# Fitting a minibinder to a Lachnospiraceae metallophosphoesterase

A surface that mixes oily and charged groups poses a chemical problem: a binder must cover the nonpolar parts while paying for the water it strips from the polar ones. Our target, a metallophosphoesterase family protein from Lachnospiraceae, presents such a surface, built from helix, strand and loops. All structures and binding effects described here are computed predictions, with no measurement behind them.

Target sequence, possibly one domain of the protein: MLFQCIADTHGQSVLLNDSADAVIILGDAGGRLYWDIKDLIMSNSRFNDKVFAILGNHDDESYIENYPWIRWMSYGEKTEICRYQVLILPYKDSPGELKNMPQVDIVFSHTPVMGLLDDSADPFHQGSREYLKYLCGKYPRMWVHGHMHISDSLRFESTLVKCVYQSETLEFL

Starting binder, 65 residues: SPRLARMYAAFLQIVLETVFPEYAKKYLRMSEASLEEALRTSPEGRRIRRIVDQMMRRVEERERQ

This is the structural model for those sequences.
């Protein structure tokens, strides 16, 4: 499965990958992208119900009503995307406890895990301790996030942690 | 490096307090020598060290750049 993950474009365009199985928007993207996605869906109906998004820290909650062709996902939502179980973590000032959330294949979050592809010296870019606690207890196959404006990855125990900046197509087997 | 040592200690405290709270008071009150021994010889200590080492890998790479 190919997931085009998009993060932190801040109103800039990205090329949409029409070979992807799903598009995952990790926040702080902007309205231009959401209209480009409408055009993609109009020209290629297989993307109907295959474009998912979460809000970042610079996003307006009105995006949910303004761009209804996108499936906007809520904090702590567990759902299935292309046969993968996923946990969804939009931006939240004070992330709630995740210890009772089930194990999933993939976590999609806006902000990073504490100590993993974050900047612990910067309060706006330091990762979440609750995310670290969940990761170390539940071992998702992947944790994919944005926010840091870097494209990087690291293997952490059995989990691949990936930070997306602008656009990357990720393969899930 | 004194900076890397301080970052290691900070990550170790975070991991103990966040992931292993049942061991945090025991380990964080030890002398440095006793802590090194406990982390080296116990199963949870080896896991704690592995986690912190993985966090430190990116810090060390950034320092070289």
């Amino acid at each position: 499965m190919l997931f085009q993950c998009i993060a932190d474009t801040h109103g800039q365009s990205v090329l949409l990958n029409d070979s992807a199985d799903a598009v995952i928007i990790l926040g702080d993207a902007g309205g231009r992208l959401y209209w480009d996605i409408k055009d993609l869906i109009m020209s290629n109906s297989r993307f109907n119900d295959k474009v998912f998004a979460i809000l970042g820290n610079h996003d307006d909650e009105s995006y949910i009503e303004n761009y209804p062709w996108i499936r906007w996902m809520s904090y702590g939502e567990k759902t299935e995307i292309c046969r993968y179980q996923v946990l969804i973590l939009p931006y939240k000032d004070s992330p709630g406890e995740l210890k009772n959330m089930p194990q999933v294949d993939i976590v999609f979050s806006h902000t990073p895990v504490m100590g993993l592809l974050d900047d612990s010296a910067d309060p706006f870019h330091q990762g979440s301790r609750e995310y670290l606690k969940y990761l170390c207890g539940k071992y998702p196959r992947m944790w994919v996030h944005g926010h840091m404006h870097i494209s990087d990855s690291l293997r952490f125990e059995s989990t691949l942690v990936k930070c997306v900046y602008q656009s990357e197509t990720l393969e899930f087997l | 490096s004194p900076r890397l040592a301080r970052m290691y200690a900070a990550f170790l405290q975070i991991v103990l307090e966040t992931v292993f709270p049942e061991y945090a008071k025991k380990y964080l009150r030890m002398s440095e020598a006793s802590l090194e021994e406990a982390l080296r010889t116990s199963p949870e200590g080896r896991r704690i060290r592995r986690i912190v080492d993985q966090m430190m890998r990116r810090v060390e790479e950034r320092e070289r750049q």

The binder engages the target through helices 1 and 4. Each step makes replacements in the best design so far, called the reference, and is compared with it.

## Step 1: F11K and R57A

With F11K and R57A, predicted affinity is lower, and the starting design remains the reference. In helix 1, Phe11 rests against target Gly115, which Lys11 hardly reaches. Glycine leaves its backbone exposed, so a flat ring probably covers it better than a flexible, charged chain. Ala57 gives up only a faint touch on target Arg155, while binder Arg47 and Arg58 lose their backbone hydrogen bonds.

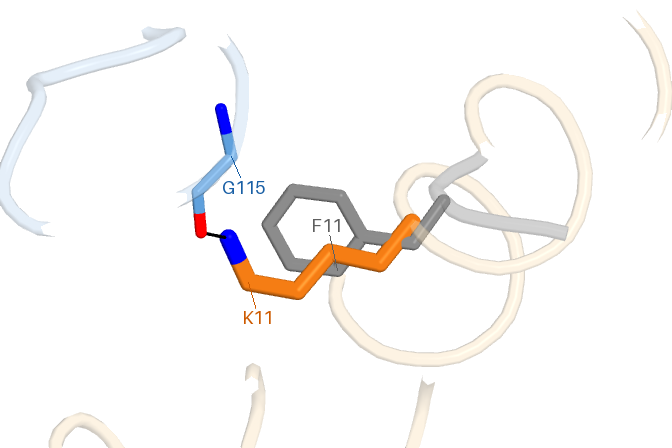
F11K beside target Gly115, with the old side chain gray, the new one orange and target residues blue. Only one of the repeated predictions is pictured each time, with dashes for its possible hydrogen bonds; a bond that most other predictions lack is treated as absent in the text.

## Step 2: R50I and Q54T

Predicted affinity is higher with R50I and Q54T, and both are carried forward. These helix 4 replacements remove a salt bridge and a backbone hydrogen bond to target Glu157, respectively, though Thr54 still lies against target Phe156. Binder Thr18 gains contact with target Leu132, and Arg58 loses its bond to target Ser153. The contacts do not readily explain the gain.

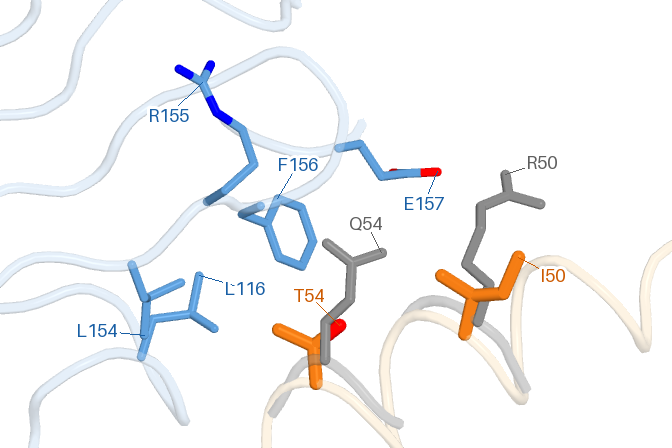
Q54T and R50I with target Leu154, Phe156 and Glu157.

## Step 3: F11R and R47V

F11R with R47V lowers predicted affinity, so neither is kept. Arg11 hydrogen-bonds to target Ser120 but abandons Gly115. In helix 4, Arg47 hydrogen-bonds to the target's Cys136 backbone and Tyr139 and pairs with Glu157. Valine can do none of this and meets Phe156 instead. The binder shifts, and its new contacts apparently fail to compensate.

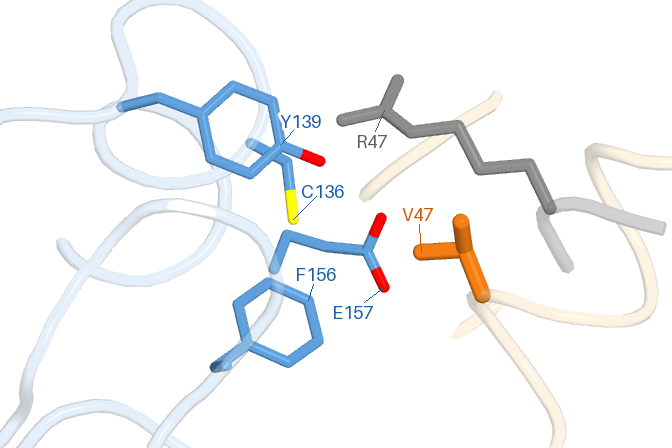
R47V with target Cys136, Tyr139, Phe156 and Glu157.

## Step 4: F11Y and L35Q

F11Y and L35Q give higher predicted affinity and enter the reference. Tyrosine keeps the ring on target Gly115 and adds a hydroxyl that can account for a new hydrogen bond to Ser120. Binder Arg58 also recovers its bond to the target's Ser153 backbone. Position 35, in helix 3, has no lasting target contact either way, so Tyr11 is the likelier contributor, although it is not tested alone.

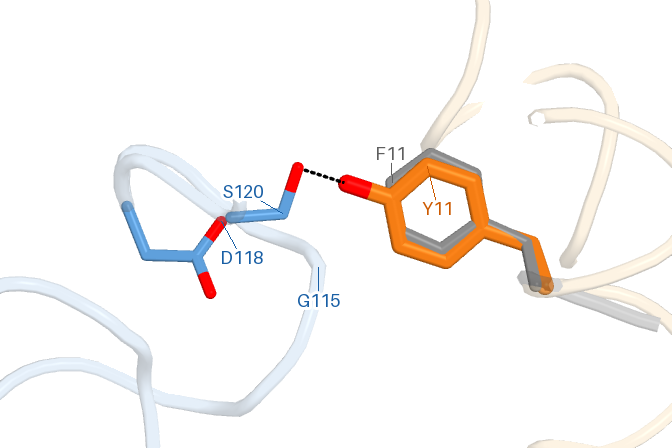
F11Y with target Gly115, Asp118 and Ser120.

## Step 5: Y27F and R46K

After Y27F and R46K, predicted affinity is essentially unchanged, and the reference stands. Neither position, in helices 2 and 4 respectively, holds onto the target before or after. Both replacements also preserve the side chain's character, aromatic or positive.

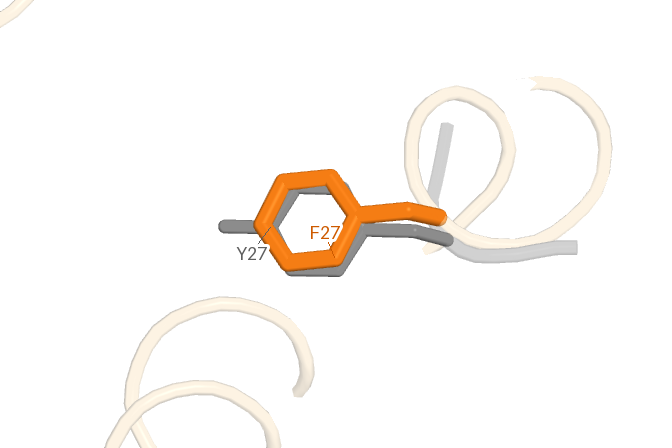
Y27F, with no target residue near enough to draw.

## Step 6: T18M and R57W

Predicted affinity falls with T18M and R57W, which are dropped. Thr18, in helix 1, nestles against target Arg129, Leu132 and Lys133. The longer methionine exchanges nonpolar Leu132 for charged Glu130, plausibly a poorer match. Trp57 loses arginine's slight contact with target Arg155 and finds no partner.

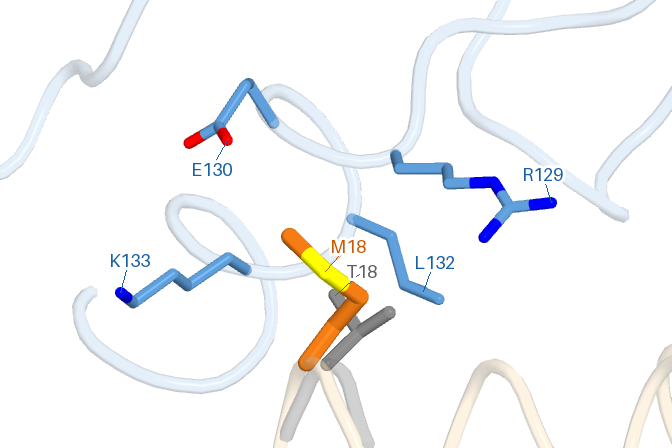
T18M with target Arg129, Glu130, Leu132 and Lys133.

## Step 7: Q13R and R47E

The pair Q13R and R47E has lower predicted affinity and is set aside. Position 13, in helix 1, stays unengaged, while Glu47 loses all of arginine's interactions. A carboxylate cannot donate a hydrogen bond to a backbone carbonyl and should repel target Glu157, making this charge reversal the probable cause.

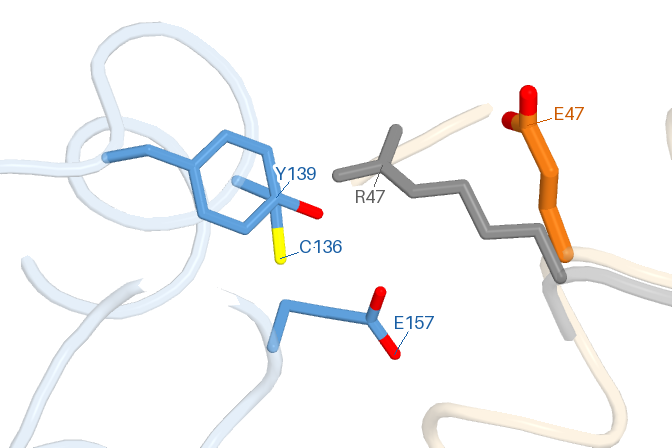
R47E with target Cys136, Tyr139 and Glu157.

## Step 8: Y11F and R47E

With Y11F and R47E, predicted affinity is much lower, and the reference holds. Glu47 again finds no partner. Phe11 lacks the hydroxyl that bonds to target Ser120 and only grazes Gly115, and binder Arg58 releases target Ser153. The steeper fall than in step 7 supports a role for the hydroxyl, though the variants also differ at position 13.

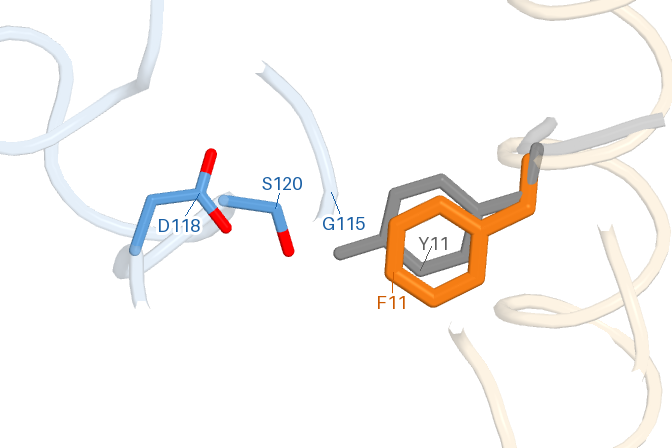
Y11F with target Gly115, Asp118 and Ser120.

## Step 9: A10F and I14V

A10F and I14V raise predicted affinity, and this variant becomes the reference. Phe10 reaches target Met114, which alanine does not, and a ring suits methionine's polarizable side chain. One helical turn away, Ile14 lies against Met114 and Arg129, whereas Val14 only brushes them and Leu132. The larger residue may take over nonpolar contact as its neighbor shrinks, but their effects cannot be separated.

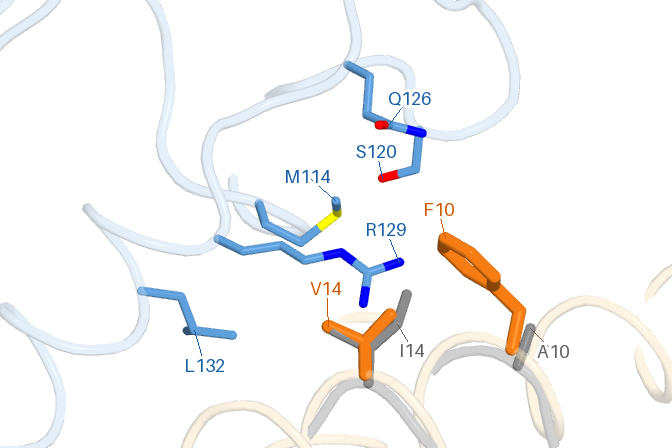
I14V and A10F with target Met114, Ser120, Gln126, Arg129 and Leu132.

## Step 10: V19N and M55V

Predicted affinity is far lower with V19N and M55V, which are discarded. In the reference, Val19 of helix 1 covers target Leu132 and Cys136, and Met55 of helix 4 spans Gly115 and Leu132. The variant cannot be placed reliably, so its contacts are unknown. A polar amide and a shortened side chain could each disrupt this nonpolar cluster.

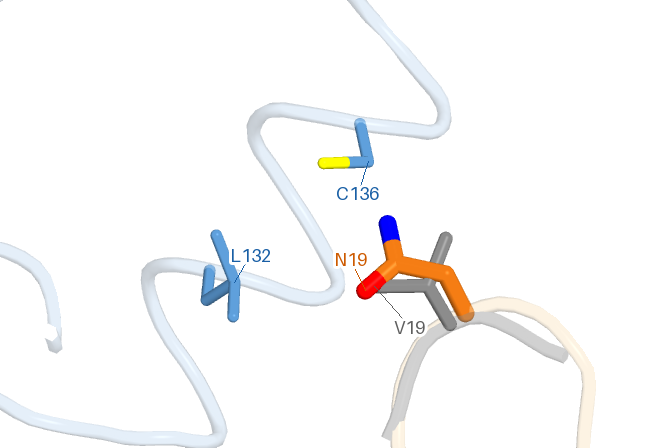
V19N with target Leu132 and Cys136, the variant overlaid on the earlier design's pose.

## Step 11: K25E and Y27F

K25E and Y27F leave predicted affinity about the same and are not adopted. Both sit in helix 2, without stable target contacts before or after, which probably explains why even a charge reversal is tolerated.

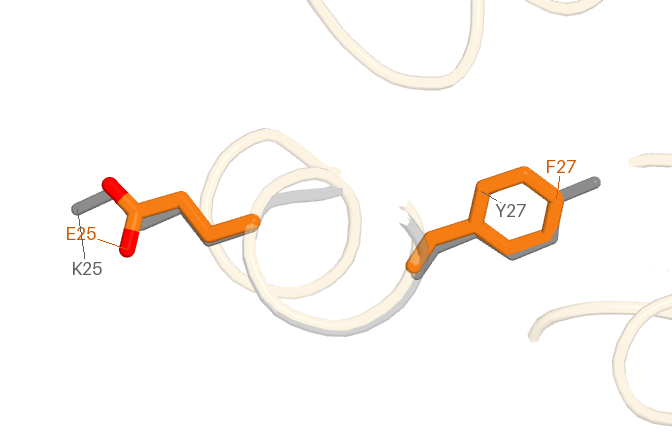
K25E and Y27F, with no target residue in drawing range.

## Step 12: I48V and I50R

Little changes in predicted affinity with I48V and I50R, so the reference stays. Position 48, in helix 4, remains clear of the target. Ile50 only skims target Glu157, and the returning arginine does not rebuild its original salt bridge. Position 50 seems to matter little in this setting.

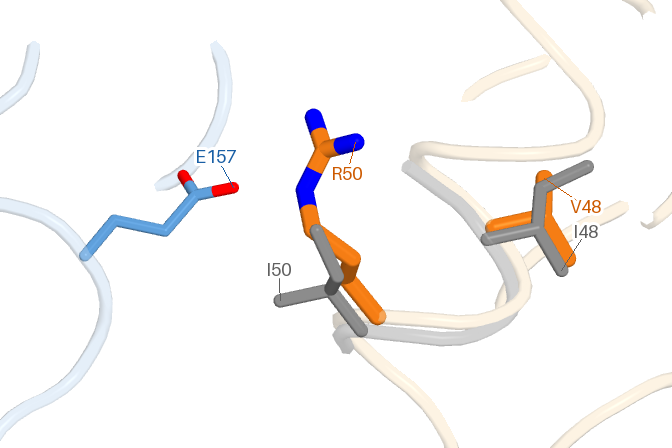
I50R and I48V with target Glu157.

## Step 13: R47K and M55A

For R47K and M55A, predicted affinity is sharply lower, and neither is retained. Lys47 keeps a hydrogen bond to target Tyr139 but loses Cys136 and Glu157, suggesting that positive charge cannot stand in for arginine's broad guanidinium group. Ala55 touches target Gly115 but falls short of Leu132. The binder moves, breaking the salt bridge between its Glu17 and target Arg129.

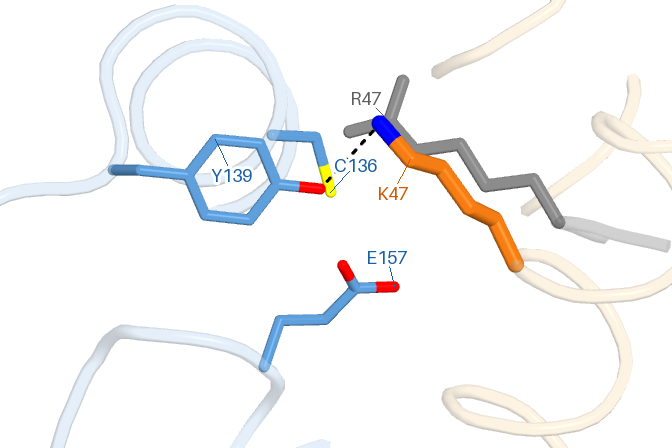
R47K with target Cys136, Tyr139 and Glu157.

## Step 14: I51M and M55S

I51M and M55S lower predicted affinity greatly, leaving the reference in place. Met51, in helix 4, keeps isoleucine's contact with target Phe156 and adds Glu157. Ser55 hydrogen-bonds to the target's Gly115 backbone but loses Leu132. Despite new contacts elsewhere, binder Arg47 and Arg58 lose part of their hold. A polar bond seems a poor substitute for methionine's nonpolar reach.

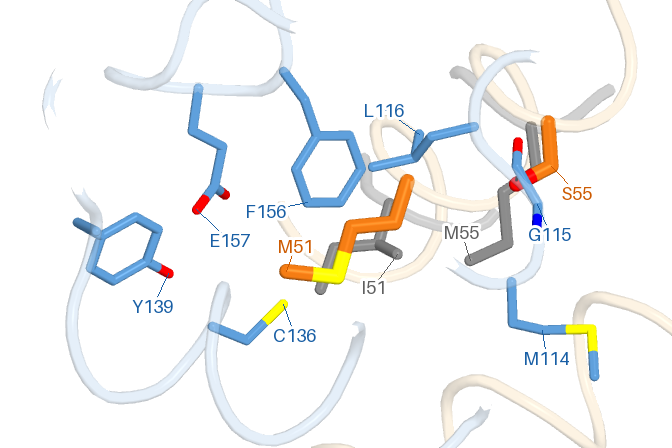
M55S and I51M with target Met114, Gly115, Leu116, Cys136, Phe156 and Glu157.

## Step 15: E17H and V19I

Predicted affinity drops with E17H and V19I, and both are left behind. Histidine cannot supply the negative charge that pairs Glu17, in helix 1, with target Arg129. Ile19 keeps valine's partners, yet binder Arg47 and Arg58 lose their backbone hydrogen bonds. The missing salt bridge, the added bulk or both may be responsible.

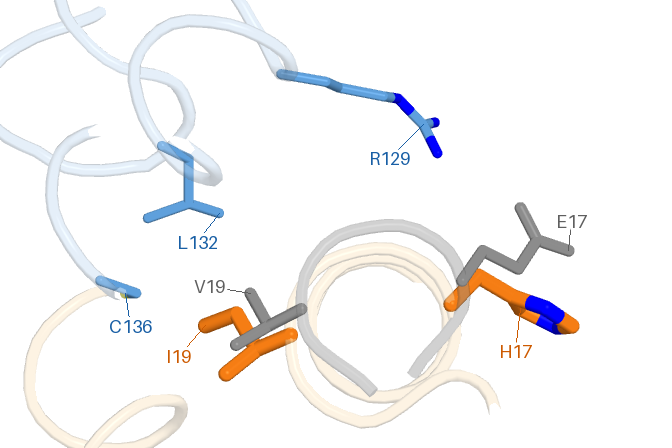
V19I and E17H with target Arg129, Leu132 and Cys136.

## Step 16: M55Y and R58V

With M55Y and R58V, predicted affinity is far lower, and the reference is unchanged. Tyr55 retains target Gly115 but misses Leu132, so size alone appears insufficient. Val58 touches target Leu154, giving up arginine's salt bridge to Asp152 and bond to Ser153. As the binder shifts, its Tyr11 leaves target Ser120 and its Val19 leaves Leu132.

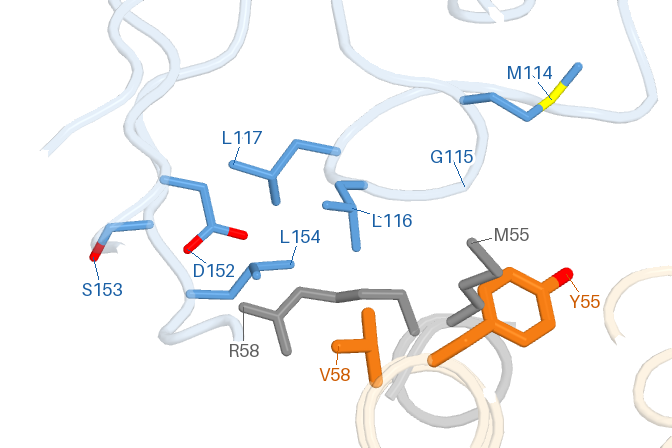
R58V and M55Y with target Met114, Gly115, Asp152, Ser153 and Leu154.

## Step 17: V14W and R47L

V14W and R47L bring a large fall in predicted affinity and are not kept. No dependable bound structure emerges, so the explanation is tentative. Tryptophan may crowd the space beside target Met114, Arg129 and Leu132, and leucine cannot form arginine's polar bonds.

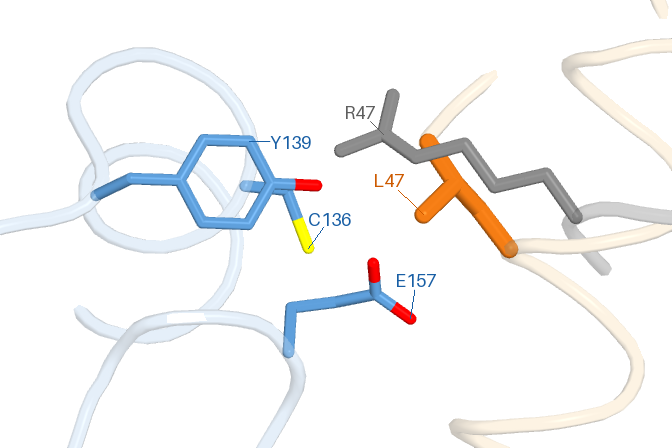
R47L with target Cys136, Tyr139 and Glu157.

## Step 18: F10W and R47V

Predicted affinity is much lower with F10W and R47V, so the reference stands. Trp10 loses phenylalanine's contact with target Met114, and Val47 trades arginine's network for target Phe156. As in step 3, the binder shifts and Glu17 parts from target Arg129, which implicates the shared R47V. Here binder Tyr11 also leaves Gly115 and Ser120.

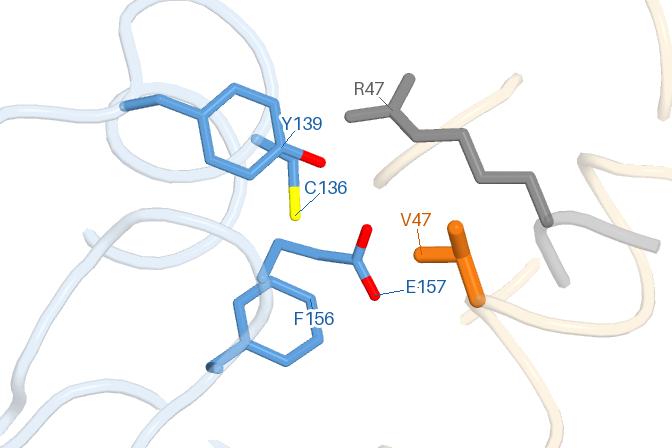
R47V with target Cys136, Tyr139, Phe156 and Glu157.

## The resulting design

The best design comes from step 9 and carries A10F, F11Y, I14V, L35Q, R50I and Q54T. Its predicted affinity is far higher than that of the start, and its interface is modelled with confidence.

Final sequence: SPRLARMYAFYLQVVLETVFPEYAKKYLRMSEASQEEALRTSPEGRRIRIIVDTMMRRVEERERQ

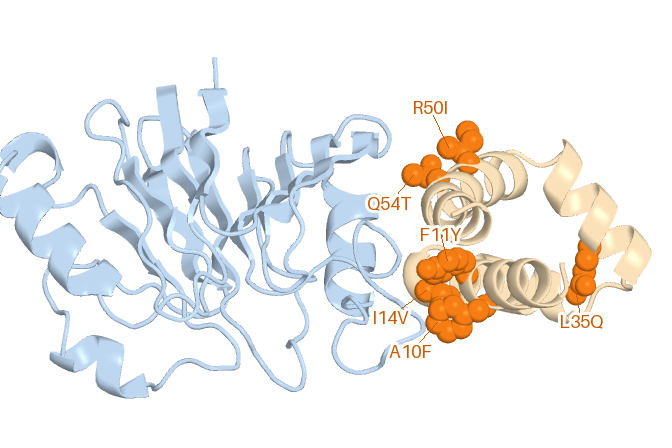
The final complex, with the target pale blue, the binder pale orange and side chains that differ from the start as orange spheres.

## What this target wants

Because replacements come in pairs, individual preferences are inferences. The predictions favor a nonpolar center, with binder Val19 and Met55 on target Leu132 and a compact Thr18 alongside. Binder Ile51 and Thr54 cover target Phe156. Along the target loop, they favor Phe10 against Met114, paired with a small Val14, and Tyr11, whose ring covers Gly115 while its hydroxyl bonds to Ser120.

Around this center, they favor complementary charges: binder Glu17 with target Arg129, Arg58 with Asp152 and the Ser153 backbone, and Arg47 with Glu157, Tyr139 and the Cys136 backbone. Positions 25, 27, 46, 48 and 50 tolerate the changes tried.

The predictions argue against replacing Arg47, even with lysine, or Met55, whether with smaller residues or with tyrosine. They also discourage positive charge at position 11, tryptophan at 10 or 14, a long side chain at 18 and a polar one at 19.